Scientist: The target is the ribonuclease P protein component from a Pseudomonadota bacterium: MGAADVAATLKAGKPVRTPAGLVLYRRPNEVGYARLGLIIPKRLVRTAVARNRIRRLAREAFRLEQLRLGGVDCVVRMTRPLGDGELRLADFQALMRRAADA

The starting binder is an antibody Fv: VH: QVQLVQSGAEVKKPGSSVKVSCKASGGTSDLGLISWVRQAPGQGLEWMGGIATDIRLTNYAQKFQGRVTITADESTSTAYMELSSLRSEDTAVYYCARELDYSDSFYYPYDDGLGIWGQGTTVTVSS VL: QSALTQPASVSASPGQSITISCTGTSSDIGRYDSVSWYQQHPGKAPKLLIFDVSKRASGVSHRFSGSKSGNTASLTISGLQAEDEADYYCASGDFFGFVVFGTGTKVTVL

Where is the site?

Colleague: It centres on a basic helix carrying Arg53, Arg55, Arg56 and Arg59, and includes the strand around Leu38 and the N-terminus. Numbering is sequential along each chain, not an antibody scheme. Binder residues are marked heavy or light; the rest are the target's. Every structure and outcome here is predicted, with no measurement behind it.

Scientist: The first trial changes heavy leucine 57 to isoleucine, heavy glutamate 99 to proline and light phenylalanine 95 to valine. Heavy Leu57 rests against Glu60, heavy Glu99 pairs with Arg55 and Arg56, and light Phe95 has no stable contact. Does affinity improve on the parent sequence, our best so far?

Colleague: No, predicted affinity is far poorer, and no reliable pose emerges. Losing those salt bridges is a plausible cause, but the edits can't be separated.

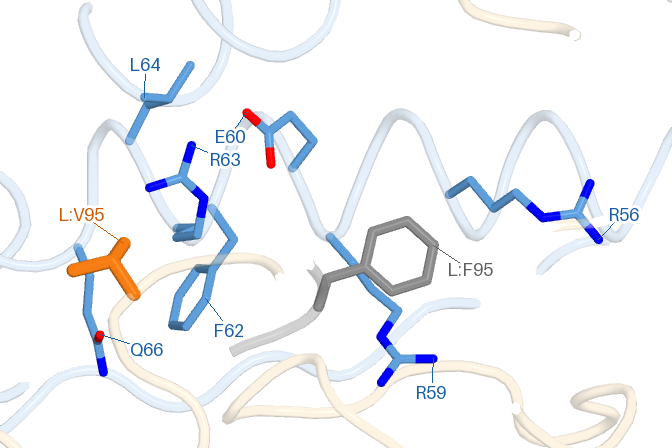
Light phenylalanine 95 to valine, overlaid on the earlier pose near Glu60 and Arg63, with the old side chain gray, the new orange and target residues blue. Only one of the repeated predictions is pictured each time, with dashes for its possible hydrogen bonds; the discussion ignores those that don't recur across predictions.

Scientist: Heavy Ile55 packs against Arg56 and Leu57. Does binding rise with heavy isoleucine 55 to methionine?

Colleague: No, predicted binding falls sharply, with no dependable placement. Methionine is also hydrophobic, so isoleucine's branched shape may matter.

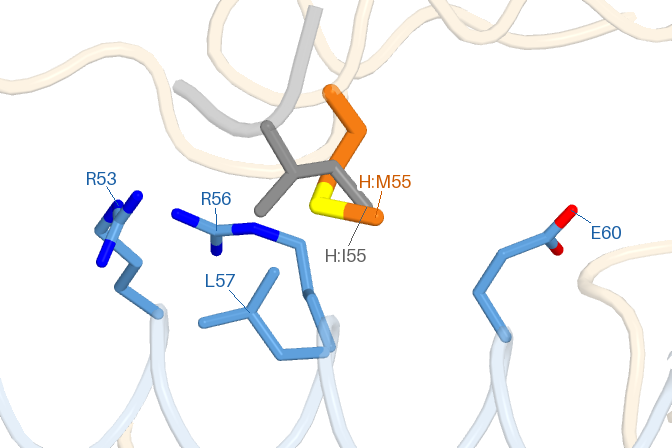
Heavy isoleucine 55 to methionine, beside Arg56 and Leu57.

Scientist: What's the verdict on heavy threonine 28 to serine, glutamate 99 to glycine and phenylalanine 106 to tyrosine? The threonine has no lasting contact, the glutamate bridges Arg55 and Arg56, and the phenylalanine grazes Leu38 and Ile39.

Colleague: Unfavorable: much weaker predicted binding and an uncertain pose. The other edits are conservative, so suspicion again falls on losing heavy Glu99.

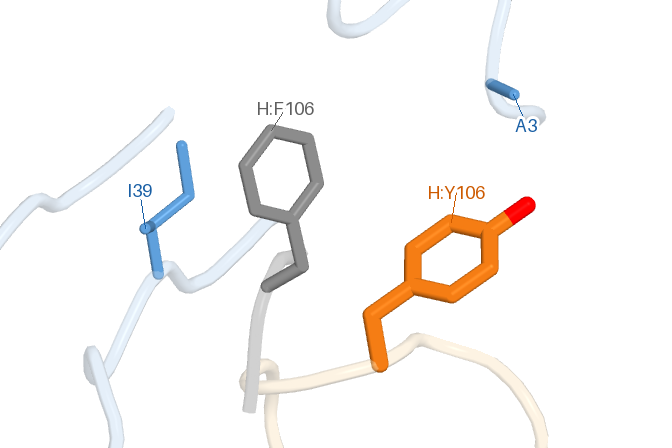
Heavy phenylalanine 106 to tyrosine, overlaid on the earlier pose near Ala3 and Ile39.

Scientist: Heavy Arg98 sits near the like-charged Arg56. True or false: heavy arginine 98 to aspartate would favor binding.

Colleague: False; it is predicted to disfavor binding strongly, leaving no credible pose. Charge alone suggests the opposite. Perhaps this arginine supports the base of heavy CDR3, as it often does in antibodies.

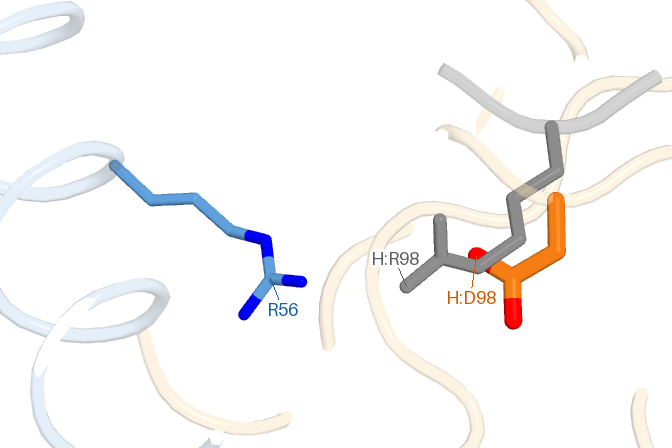
Heavy arginine 98 to aspartate, near Arg56.

Scientist: Heavy Asp54 hydrogen-bonds to Arg53 through its backbone and pairs with Arg56, heavy Tyr107 touches Val6, and light Asp94 touches Arg63. Do heavy aspartate 54 to glycine, heavy tyrosine 107 to phenylalanine and light aspartate 94 to asparagine improve affinity?

Colleague: No, computed affinity is far poorer, and the placement is unresolved. Stripping acids from beside arginines probably hurts, though no edit is isolated.

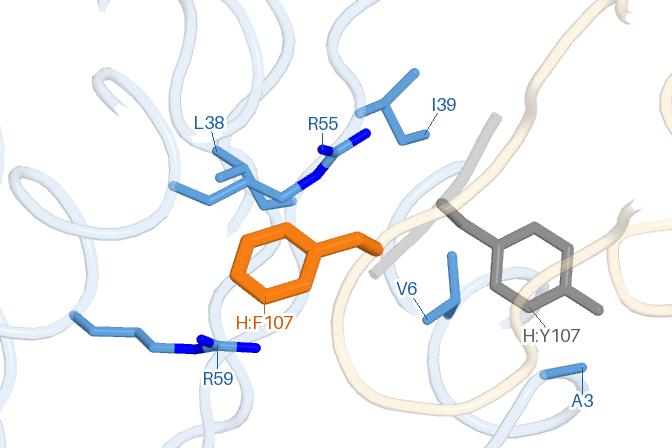
Heavy tyrosine 107 to phenylalanine, with Val6, Leu38 and Arg55.

Scientist: Light Phe98 only brushes Arg63. Does binding rise after light phenylalanine 98 to leucine?

Colleague: Yes, predicted binding rises, and this becomes the parent sequence. The leucine makes no persistent contact, and heavy Asp30 loses its salt bridge to Arg56, so the contacts don't explain the gain.

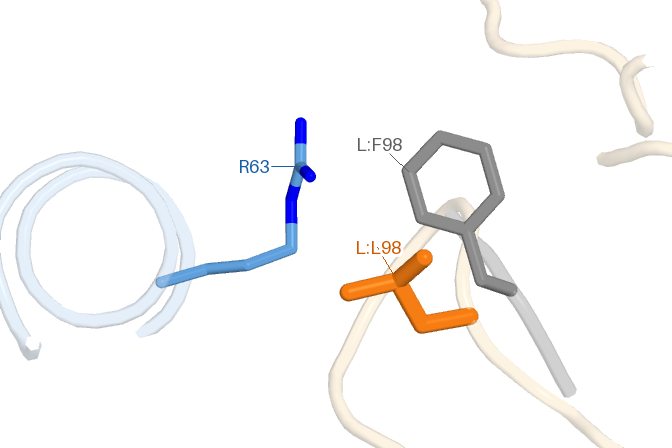
Light phenylalanine 98 to leucine, near Arg63.

Scientist: In this parent sequence, heavy Ala52 skims Arg56, light Arg31 lies against Tyr33 and Leu67, and light Phe95 meets Glu60. What's the verdict on heavy alanine 52 to leucine, light arginine 31 to asparagine and light phenylalanine 95 to leucine?

Colleague: Unfavorable: far weaker modelled binding, without a trustworthy pose. Crowding near Arg56 or lost light-chain packing could be responsible.

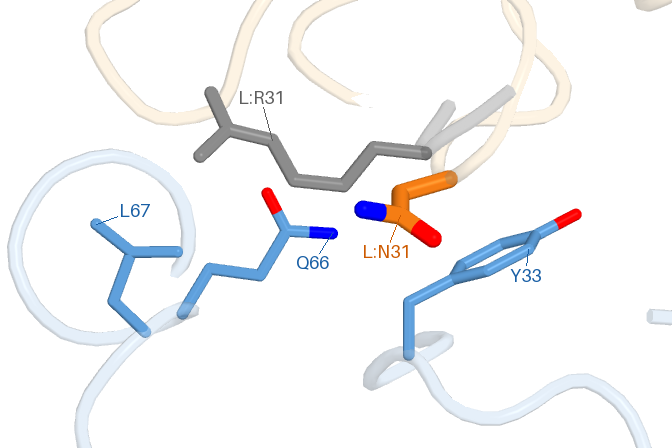
Light arginine 31 to asparagine, overlaid on the earlier pose near Tyr33, Gln66 and Leu67.

Scientist: True or false: light phenylalanine 95 to glutamate alone, replacing the ring against Glu60, would favor binding.

Colleague: False; predicted binding weakens. The glutamate's backbone hydrogen-bonds to Gln66, and heavy Pro109 gains a backbone bond to Arg59, while heavy Ser103 loses one to Arg51. An acid may be a poor substitute for a ring beside acidic Glu60.

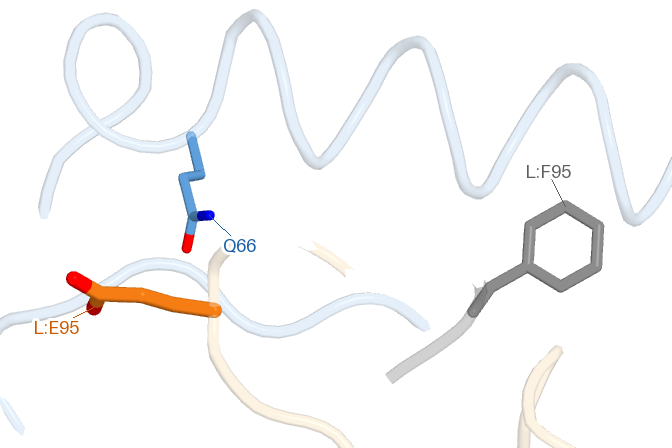
Light phenylalanine 95 to glutamate near Gln66, with the old binder overlaid on the new pose.

Scientist: Heavy Leu57 touches Glu60, heavy Pro109 grazes Leu36, and light Asp33 hydrogen-bonds to Tyr33 and the Met1 backbone. Do heavy leucine 57 to glutamine, heavy proline 109 to tyrosine and light aspartate 33 to glutamate improve affinity?

Colleague: Yes, predicted affinity is better, and all three carry forward. The glutamine packs against Leu89 and the tyrosine against Met1. The longer glutamate keeps the Met1 bond and forms a salt bridge with Arg35, although heavy Tyr102 slips off Arg55. Broader coverage may help, but the credit is shared.

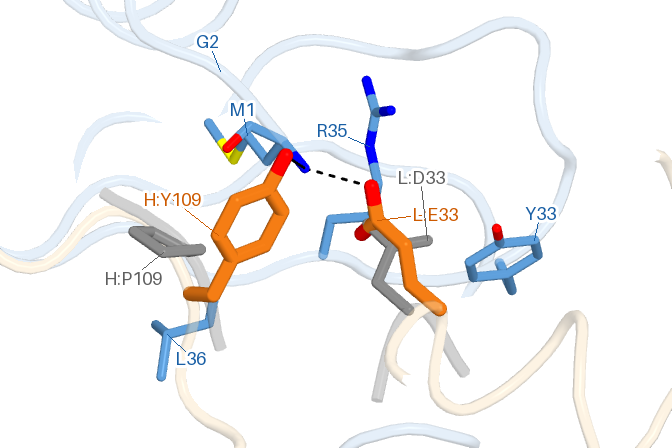
Light aspartate 33 to glutamate and heavy proline 109 to tyrosine, with Met1, Tyr33, Arg35 and Leu36.

Scientist: Does binding rise after heavy isoleucine 55 to valine, aspartate 101 to glutamate and tyrosine 107 to glutamate? The isoleucine covers Arg56, Leu57 and Glu60, and the aspartate pairs with Arg55 and Arg56. The tyrosine now packs against Leu38 and Arg55, bonding backbone to backbone with Leu38.

Colleague: No, predicted binding drops steeply, and no pose is convincing. Three well-connected residues change together, so any could be responsible.

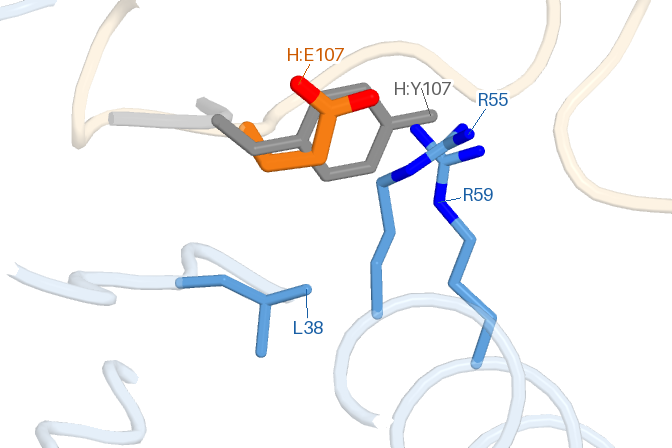
Heavy tyrosine 107 to glutamate, with Leu38, Arg55 and Arg59.

Scientist: What's the verdict on heavy tyrosine 109 to tryptophan, where the tyrosine touches Met1?

Colleague: Indifferent: no real predicted change, so tyrosine stays. Tryptophan makes a backbone bond with Leu36 and packs against Leu36, Arg59 and Phe62, while heavy Asp30 regains Arg56. Either ring seems to fit, and extra contacts needn't mean a gain.

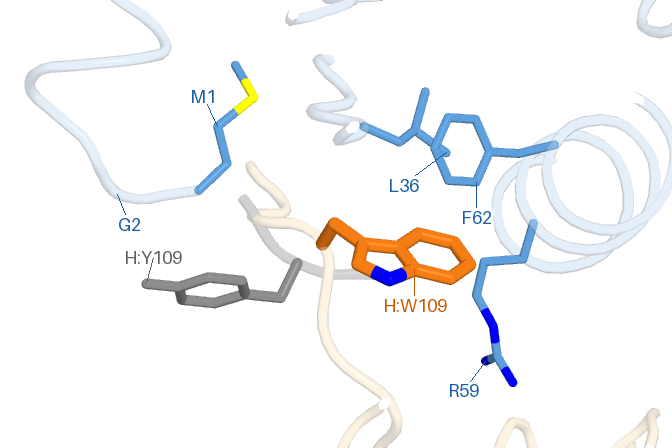
Heavy tyrosine 109 to tryptophan, with Met1, Leu36, Arg59 and Phe62.

Scientist: True or false: heavy isoleucine 55 to proline, at the contact with Arg56, Leu57 and Glu60, would favor binding.

Colleague: False; computed binding is far weaker, with no settled pose. Proline constrains the backbone, but the methionine result suggests that losing isoleucine's fit is costly in itself.

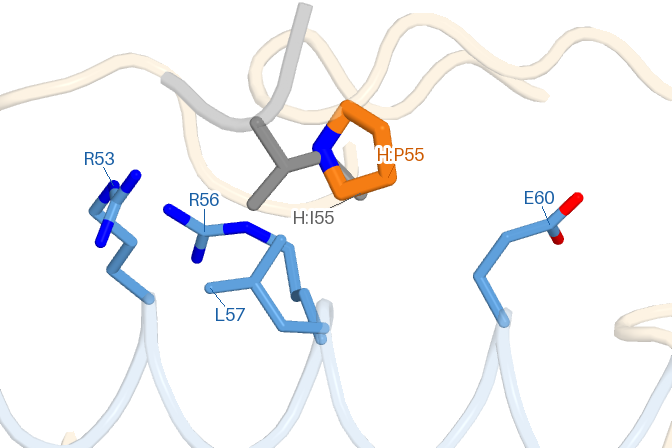
Heavy isoleucine 55 to proline, with Arg56, Leu57 and Glu60.

Scientist: Heavy Arg56 has no regular contact with the target. Does heavy arginine 56 to tyrosine improve affinity?

Colleague: No, predicted affinity is poorer. The tyrosine just brushes Arg53 and Glu86, and heavy Tyr102 returns to Arg55. Those contacts don't account for the loss.

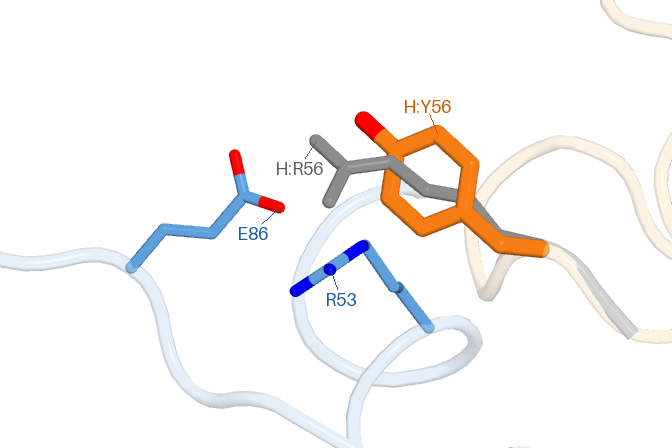
Heavy arginine 56 to tyrosine, near the target's Arg53 and Glu86.

Scientist: Does binding rise after heavy asparagine 59 to arginine, serine 105 to alanine and tyrosine 107 to glutamate? The asparagine hydrogen-bonds to Glu60. The serine and tyrosine bond backbone to backbone with Ile40 and Leu38, respectively.

Colleague: No, predicted binding falls. The arginine pairs with Glu60 but sits near Arg63. The alanine still touches Lys42, the glutamate hardly reaches Leu38, and both backbone bonds vanish, as does light Glu33's bond to Met1. Losing the strand pairing may outweigh the added contacts of heavy Asp30 and Asp54 with Arg56.

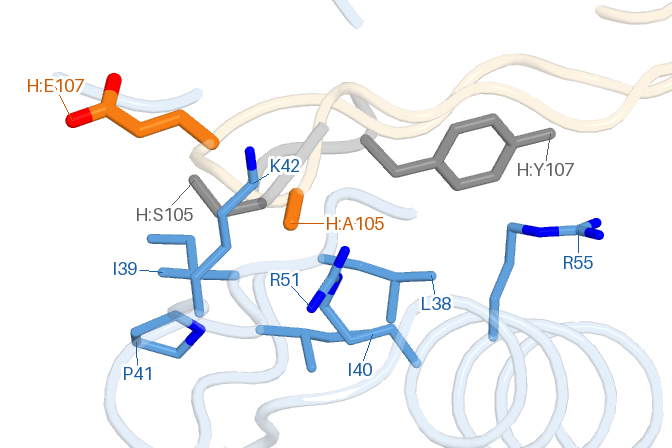
Heavy serine 105 to alanine and tyrosine 107 to glutamate, with Leu38, Ile40, Lys42 and Arg55.

Scientist: What's the verdict on heavy isoleucine 55 to valine, glutamate 99 to glycine and tyrosine 110 to serine? The isoleucine lies on Arg56, Leu57 and Glu60, the glutamate now bridges Arg55 and Arg59, and the tyrosine touches Arg59.

Colleague: Unfavorable: much weaker predicted binding and no reliable placement. Packing and charge pairing at the helix probably suffer together.

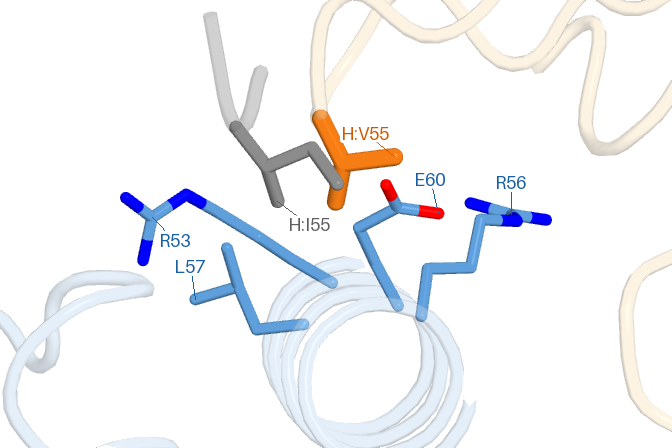
Heavy isoleucine 55 to valine, with Arg56, Leu57 and Glu60.

Scientist: Heavy Asn59 bonds to Glu60, heavy Asp111 pairs with Arg59, and light Glu33 holds Met1 and Arg35. True or false: heavy asparagine 59 to tyrosine, heavy aspartate 111 to glycine and light glutamate 33 to aspartate would favor binding.

Colleague: True, as predicted, and this becomes the parent sequence. The tyrosine both bonds to and packs against Glu60. The glycine and the restored aspartate give up their salt bridges, though the Met1 bond remains. Elsewhere, heavy Asp30 meets Val49, heavy Tyr102 regains Arg55, light Tyr32 bonds to Gln66, and heavy Arg98 no longer sits close to Arg56. A better overall fit may outweigh the lost charge pairs.

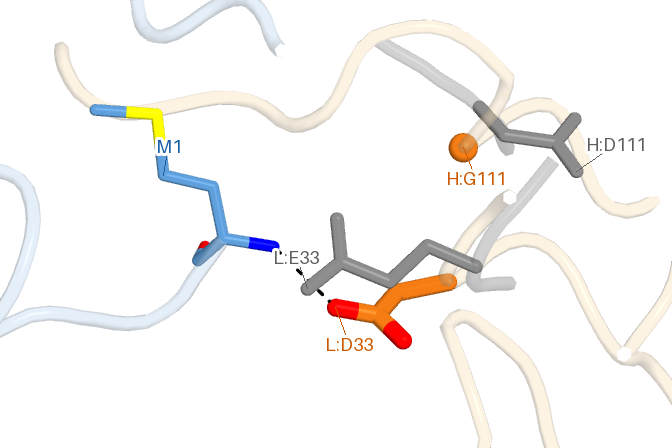
Light glutamate 33 to aspartate and heavy aspartate 111 to glycine, with Met1 drawn and the old binder overlaid on the new pose.

Scientist: Do heavy serine 105 to glutamate, tyrosine 108 to threonine and tyrosine 110 to arginine improve affinity? The serine bonds to Ile40's backbone, heavy Tyr108 holds Met1 and Gly2, and heavy Tyr110 skims Arg59, Arg63 and Gln66.

Colleague: No, predicted affinity is about equal, so the parent sequence stays. The glutamate keeps the Ile40 bond, packs against Pro41 and Lys42, and bonds to Lys42's backbone. The threonine and arginine make only glancing contact, and heavy Arg98 nears Arg56 again. Gains and losses may cancel.

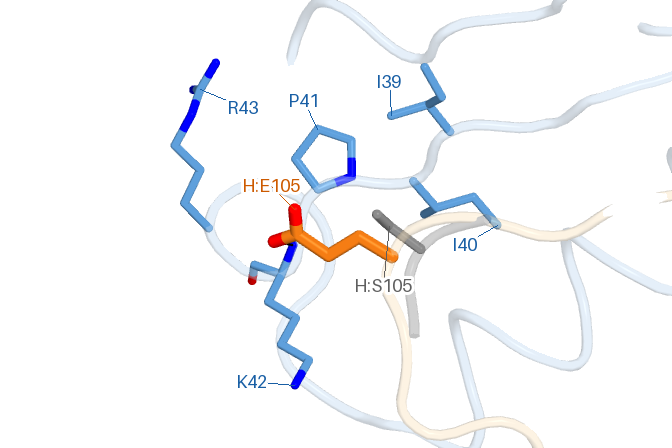
Heavy serine 105 to glutamate, with Ile40, Pro41 and Lys42.

Scientist: Which design is best overall?

Colleague: The one carrying light Leu98 with heavy Gln57, Tyr59, Tyr109 and Gly111. It is predicted to bind far better than the start, with a confidently modelled interface: VH: QVQLVQSGAEVKKPGSSVKVSCKASGGTSDLGLISWVRQAPGQGLEWMGGIATDIRQTYYAQKFQGRVTITADESTSTAYMELSSLRSEDTAVYYCARELDYSDSFYYYYGDGLGIWGQGTTVTVSS VL: QSALTQPASVSASPGQSITISCTGTSSDIGRYDSVSWYQQHPGKAPKLLIFDVSKRASGVSHRFSGSKSGNTASLTISGLQAEDEADYYCASGDFFGLVVFGTGTKVTVL

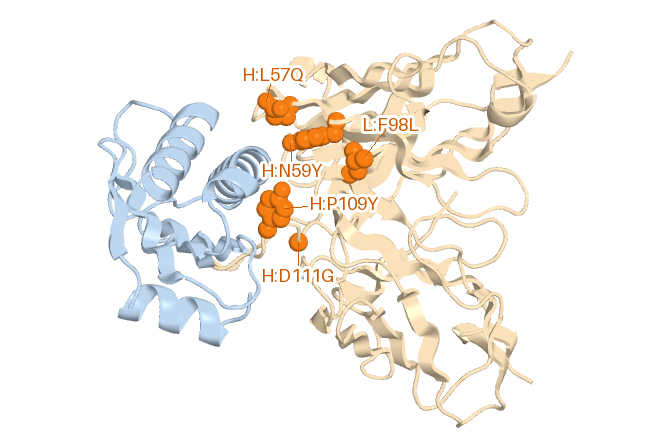
The final complex, with the target pale blue, the binder pale orange and side chains that differ from the start as orange spheres.

Scientist: What does this target want from a binder?

Colleague: The predictions favor acids facing Arg55, Arg56 and Arg59, supplied by heavy Asp54, Glu99, Asp101 and Asp112, with heavy Ile55 packed against Arg56 and Leu57. They favor heavy CDR3 lying along the strand, with a backbone bond from heavy position 105 to Ile40, tyrosine at heavy 107 against Leu38 and Arg55, and an aromatic ring at heavy 109. Heavy Tyr59 appears to suit Glu60, while light Phe95 covers Gln66 and Leu67.

They argue against replacing heavy Ile55 or Glu99, although the glutamate only ever changes alongside other edits. They also favor keeping heavy Arg56 and Arg98, and discourage adding acids merely because the target is basic: aspartate at heavy 98 and glutamate at light 95 each weaken predicted binding on their own.